User: The target is the CdiI C-terminal domain-containing protein from a Dependentiae bacterium.

Target sequence: MNKIYIEVIREEIVVFEGVPCARGKITIGDFDERFGIALEYWTLEDYKRQWRDGLERINTHDKSCFVTYVQDPEKSPFLNWWNLYKVGNKIIIRNQILFAHLYSNKIGDKRFTPNNCYDFLDERIMPEPDEPMPAEWIIDLE

Starting nanobody, numbered sequentially: QVQLVESGGGLVQAGGSLRLSCAASGSTFSLIQIGWYRQAPGKQRELVAAINFAGDTYYADSVKGRFTLSRDNAKNTVYLQMNSLKPEDTAVYYCNVLGNNYYWGQGTQVTVSS

This is the structural model for those sequences.
């Protein structure tokens, strides 16, 4: 049974806080969440392609992602993505924010793209003992 | 859905300080990746300070060095310490989970008099 998938659920453009968005949904087992797909920087096809490639990537790599919100780093302070970590026979998933000033220096004059987004993945950081644990979703590969 | 409640706003003289609080009801998940936004009359809401899970922070250029985010895990609360306040900091301040553009609280009014 495929327990992880992400899809466009409505292509009609709606403007949220000045940003044209389509609507998506991520599903992880019994969990789902809807999100706005920002269309000023990436096209809808860019997102769909990244999601396909991101899901396939975890078969051959120990880290992958689904980018759910991204804008020009000079116009938006962050992107939102769901990061996947393969640990043994499990995939661990987190919903994370990456601030633009942290990736814009590495990207230089290049665009942040569906092809290069994986270069910005970090390790699965464990919080200090007195810091809250982020929500994690765990999927068994069996 | 997460419900976030802002508090701590008020009237303060220029040069003064305020501490805003953002408390979650119903879930601690939302307090990991929190942004403080502000909206002045006739302007769009803007992100002024934020913290992600890894502890990375963002501050808008207009508030760098004056505003500081912190969180108190025991109280499930995120704070915005605002020092050296200026009249242009006058706005309604909101906290929200980063990436959430659907649900907003009532906010807390900050008014800085000259």

All changes in binding discussed here are computational predictions rather than observations.

How does a mutant with S30G, N101F and Y102D fare?

Reply: It outperforms the start in silico and becomes the working design. In CDR3, F101 keeps the asparagine's contact with target F16 and adds Y69, while D102 trades packing on F16 for a salt bridge to target R23. G30 in CDR1 only grazes the target. Pairing ring with rings and acid with base plausibly helps, though the edits share the credit.

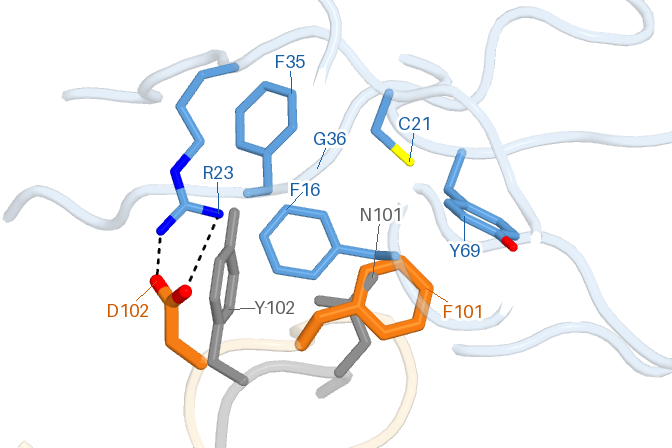
Y102D and N101F near target F16, R23 and Y69, with old side chains gray, new ones orange and target residues blue. Only one of the repeated predictions is pictured each time, with dashes for its possible hydrogen bonds; the text goes by what most predictions agree on, which may be fewer bonds.

User: What about N52M in CDR2?

Reply: It underperforms badly in silico. N52 hydrogen-bonds to the backbone of target I97 and rests on F99. Methionine packs against both but cannot make that bond, and binder D56 loses its packing too. The asparagine probably anchors this loop.

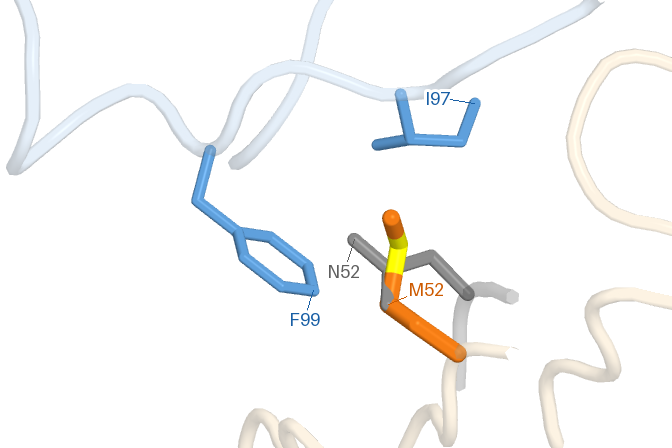
N52M beside target I97 and F99.

User: And L31T, Q33N and N52Y together?

Reply: This mutant falls far below the working design in silico, with no reliable placement on the target. Binder Q33 and N52 both bonded to the target strand around I97, so disturbing both may undo the docking, but the new contacts are unknown.

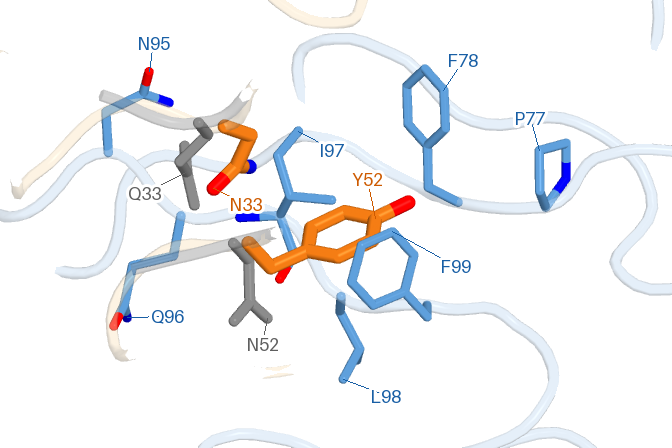
Q33N and N52Y, overlaid on the earlier design's pose, near target N95, I97 and F99.

User: What does Y58R do?

Reply: It underperforms by a wide margin in silico. Arginine still touches target P77 and F99, but neighboring binder T57 loses its backbone hydrogen bond to target H101. A flat ring likely suits this nonpolar patch better than a flexible, charged chain.

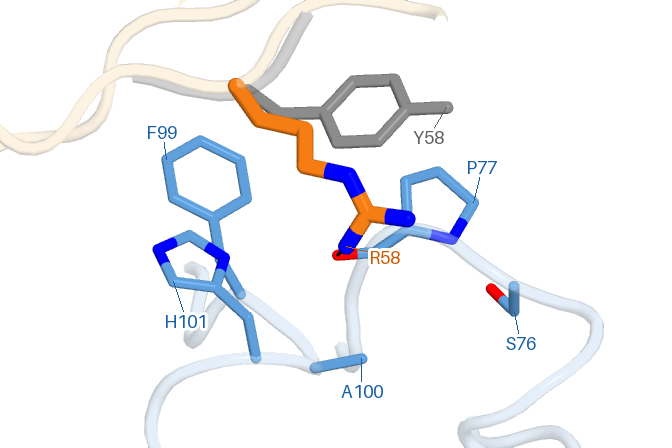
Y58R with target P77, F99 and H101.

User: How about L31I?

Reply: The two designs are about level in silico, so L31 stays. Leucine has no stable target contact here, and isoleucine's new packing on target P132 apparently adds little.

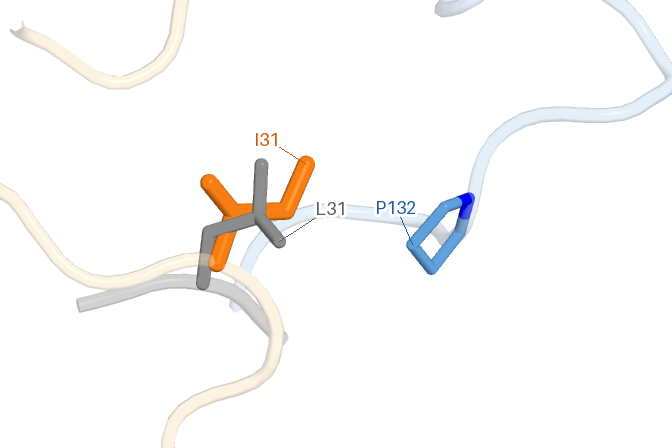
L31I next to target P132.

User: What happens with D56A, Y58W and F101Y?

Reply: In silico, the combination underperforms. W58 retains the tyrosine's contacts and adds target H101, but A56 loses target L102, and binder Y101 keeps target F16 while losing Y69. Either loss could matter.

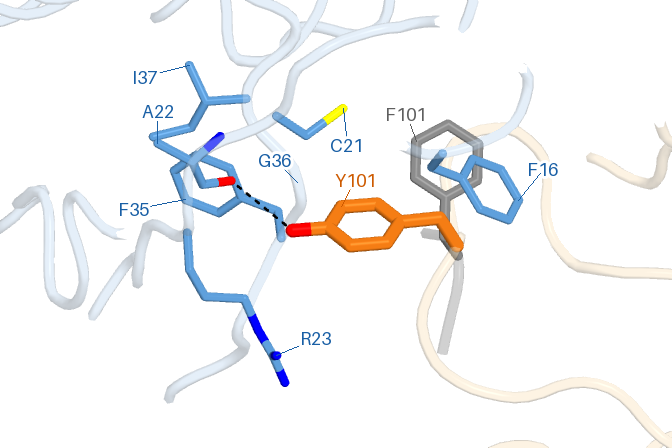
F101Y among target F16, C21, R23 and G36.

User: And Q33N, F101D and D102Y?

Reply: They underperform in silico. Binder N33 still packs on target I97 but lacks the glutamine's backbone bonds. D101 hardly reaches target F16, and Y102 gives up the R23 salt bridge. Swapping the ring and the acid seems to leave each without a suitable partner.

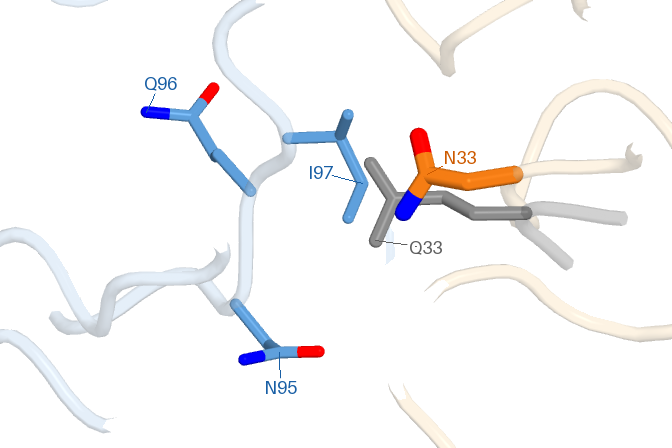
Q33N beside target N95, Q96 and I97.

User: Does F53Y in CDR2 change anything?

Reply: It roughly ties with the working design in silico and is not kept. Either ring lies against target P134, and the hydroxyl finds no new partner.

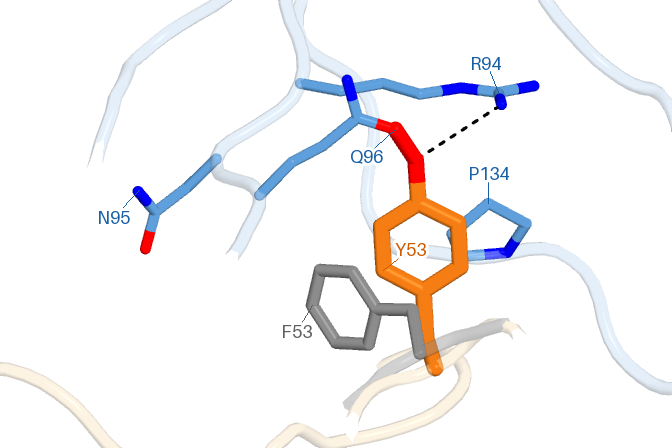
F53Y near target R94, N95, Q96 and P134.

User: What of G30W, L98R and F101L?

Reply: The mutant underperforms in silico. In CDR3, R98 gains a salt bridge to target E33 and hydrogen bonds to N80 and N95, but abandons leucine's packing on target F78, I97 and F99. L101 still contacts target F16 and Y69, and W30 merely brushes E33. The polar gains may not repay the lost hydrophobic packing, though no edit is isolated.

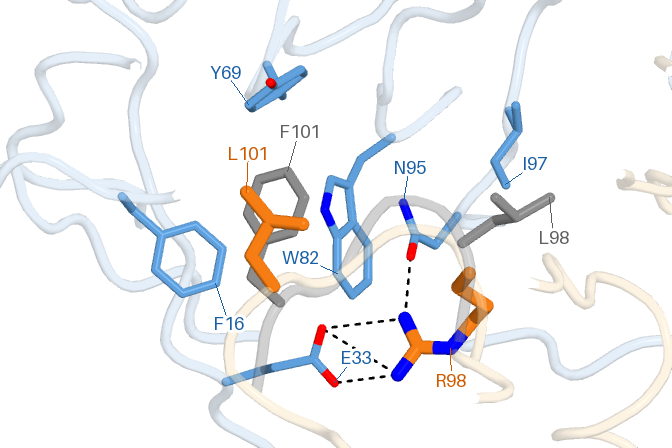
L98R and F101L, with the old binder overlaid on the new pose, near target F16, E33, N95 and I97.

User: How does I32R do?

Reply: It outperforms the working design in silico and replaces it. Where I32 had no lasting contact, arginine forms a salt bridge with target E33 and packs on A135 and W137. Binder L31 also gains backbone hydrogen bonds with target M133 and A135. The long, charged side chain appears to settle CDR1 against the target, this time with binder L98 still in place.

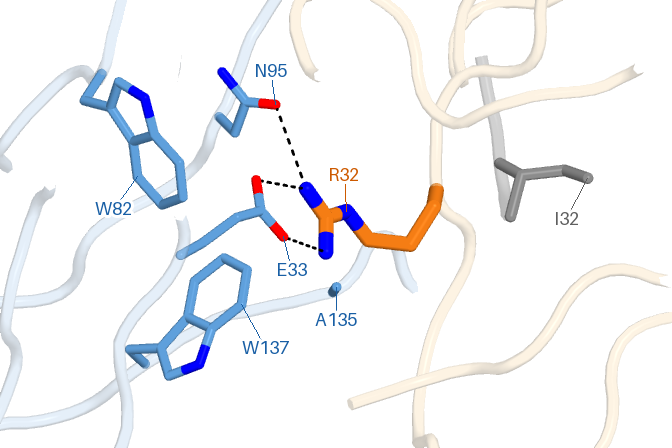
I32R with target E33, A135 and W137.

User: And D102Q?

Reply: It underperforms in silico. Glutamine packs on target R23, R34 and F35 and hydrogen-bonds to the F35 backbone, but loses the salt bridge to R23. Beside these arginines, negative charge seems worth more than extra contacts.

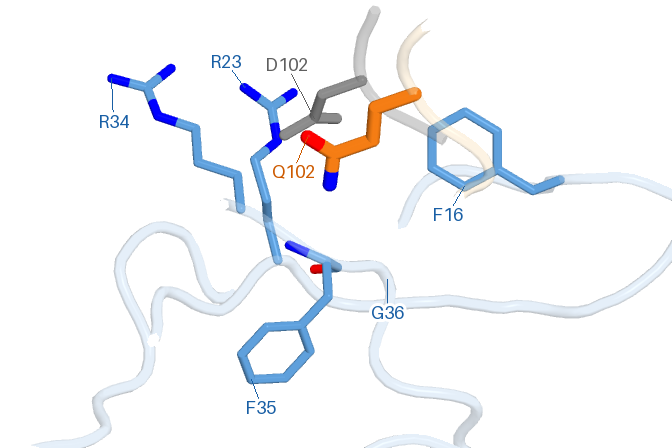
D102Q near target R23, R34 and F35.

User: What comes of L31F, I51L and F53R?

Reply: Together they underperform severely in silico. F31 preserves leucine's contacts, and residue 51 remains marginal. R53 pairs with target E131 but sits near the positive R94 and no longer packs on Q96, while binder N52 loses its bond to target I97. Repulsion that unsettles CDR2 is one possible cause.

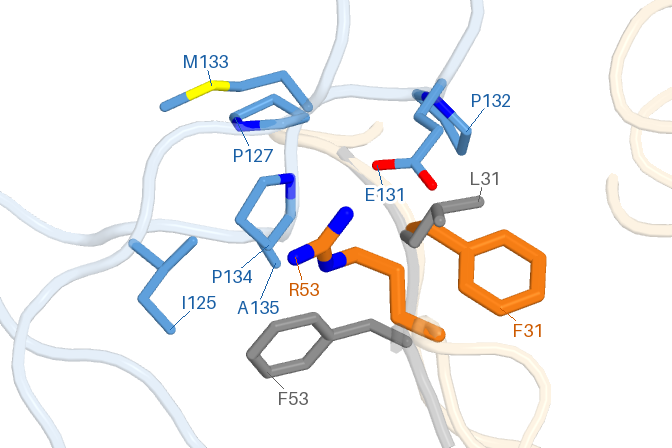
F53R and L31F near target E131, P132, M133 and P134.

User: How about G30N, L31F and R32K?

Reply: This set underperforms the working design in silico. K32 keeps the salt bridge to target E33 but not the packing on A135 and W137. F31 packs along target P132 to A135 without the earlier backbone bonds, and N30 makes only glancing contact. Charge alone may not be enough at 32, although the other edits cloud that inference.

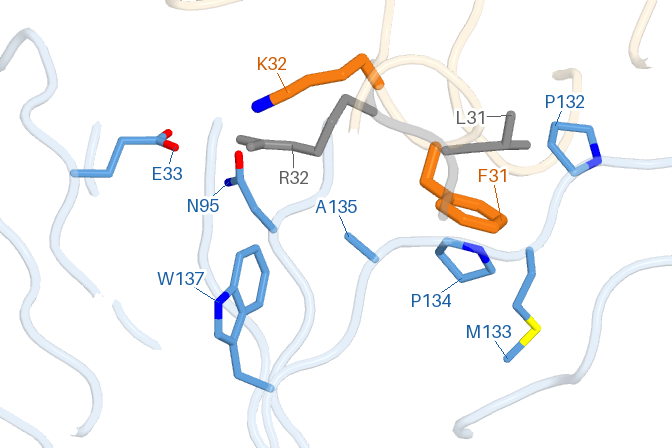
L31F and R32K with target E33, P132, A135 and W137.

User: What does F53Y do now that R32 is present?

Reply: Here it outperforms in silico and joins the working design. Tyrosine keeps the packing on target Q96 and P134 and extends it to R94 and N95. Elsewhere, binder F29 gains target A135 and W137, and binder Y103 gains target R34. Since this edit was neutral before I32R, its benefit probably depends on how CDR1 sits.

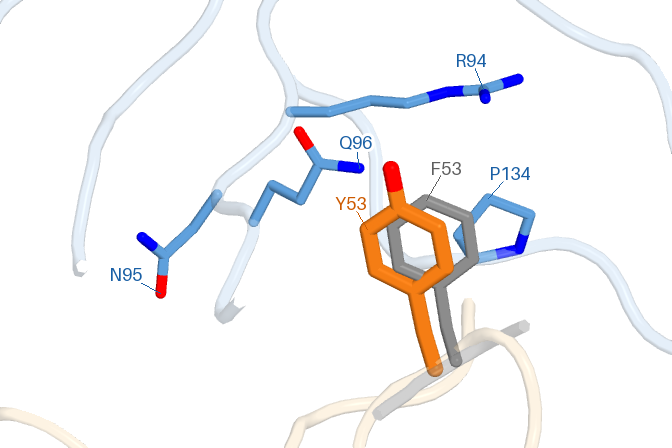
F53Y against target R94, N95, Q96 and P134.

User: And Q33N, N100D and Y103F?

Reply: The mutant outperforms in silico and is carried forward. Binder N33 keeps the bond to target N95's backbone and the packing on Q96 and I97, but drops the I97 bond. Binder R32 gains a hydrogen bond to target N95. Like their predecessors, D100 skims target R34 and F103 packs on it, while binder D102 loses contact with it. D100 may suit the positive surroundings, but the contacts do not clearly explain the gain. Q33N also appeared in losing mutants, so its own effect is unresolved.

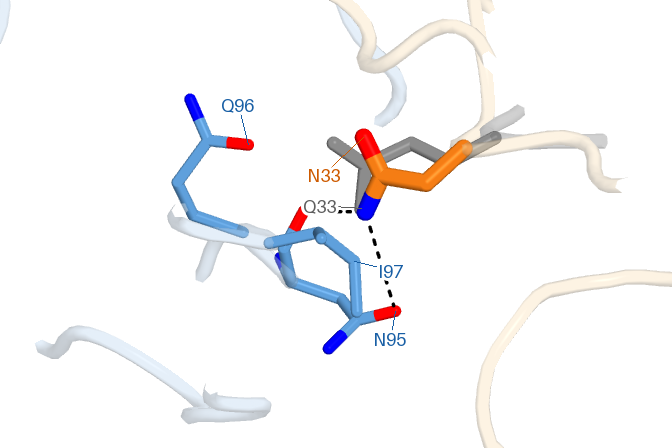
Q33N alongside target N95, Q96 and I97.

User: Which design is best overall, and what does this target want?

Reply: That latest mutant is best, far outperforming the start in silico with a confidently predicted interface. It carries S30G, I32R, Q33N, F53Y, N100D, N101F, Y102D and Y103F.

Its sequence: QVQLVESGGGLVQAGGSLRLSCAASGSTFGLRNIGWYRQAPGKQRELVAAINYAGDTYYADSVKGRFTLSRDNAKNTVYLQMNSLKPEDTAVYYCNVLGDFDFWGQGTQVTVSS

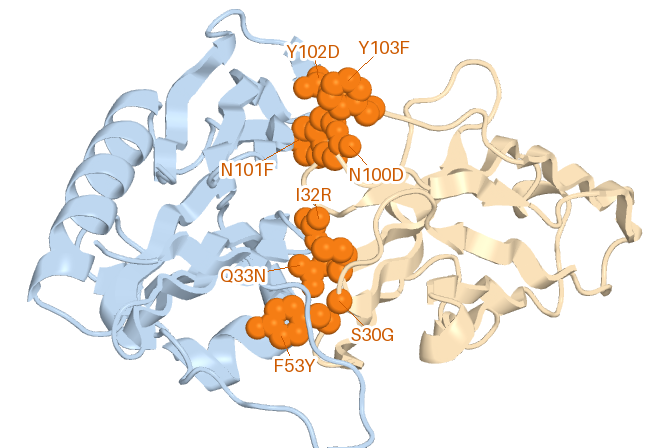
The final complex, with the target pale blue, the binder pale orange and side chains that differ from the start as orange spheres.

The predictions favor amides at binder positions 33 and 52, bonding to the backbone of the target's N95 to I97 strand. Next to these, they favor hydrophobic cover for target P77, F78 and F99, supplied by binder L47, Y58 and L98.

In CDR1, they favor arginine at 32, pairing with target E33 while packing on A135 and W137, with binder L31's backbone bonded to target M133 and A135. In that setting, tyrosine is preferred at 53. In CDR3, they favor phenylalanine at 101 against target F16 and Y69, and an acid at 102 facing target R10 and R23.

The clearest things to avoid are removing the hydrogen bond at binder 52, putting arginine at 58 and neutralizing 102. Arginine at 53 or 98 and lysine at 32 also look unfavorable, though each appears only alongside other edits.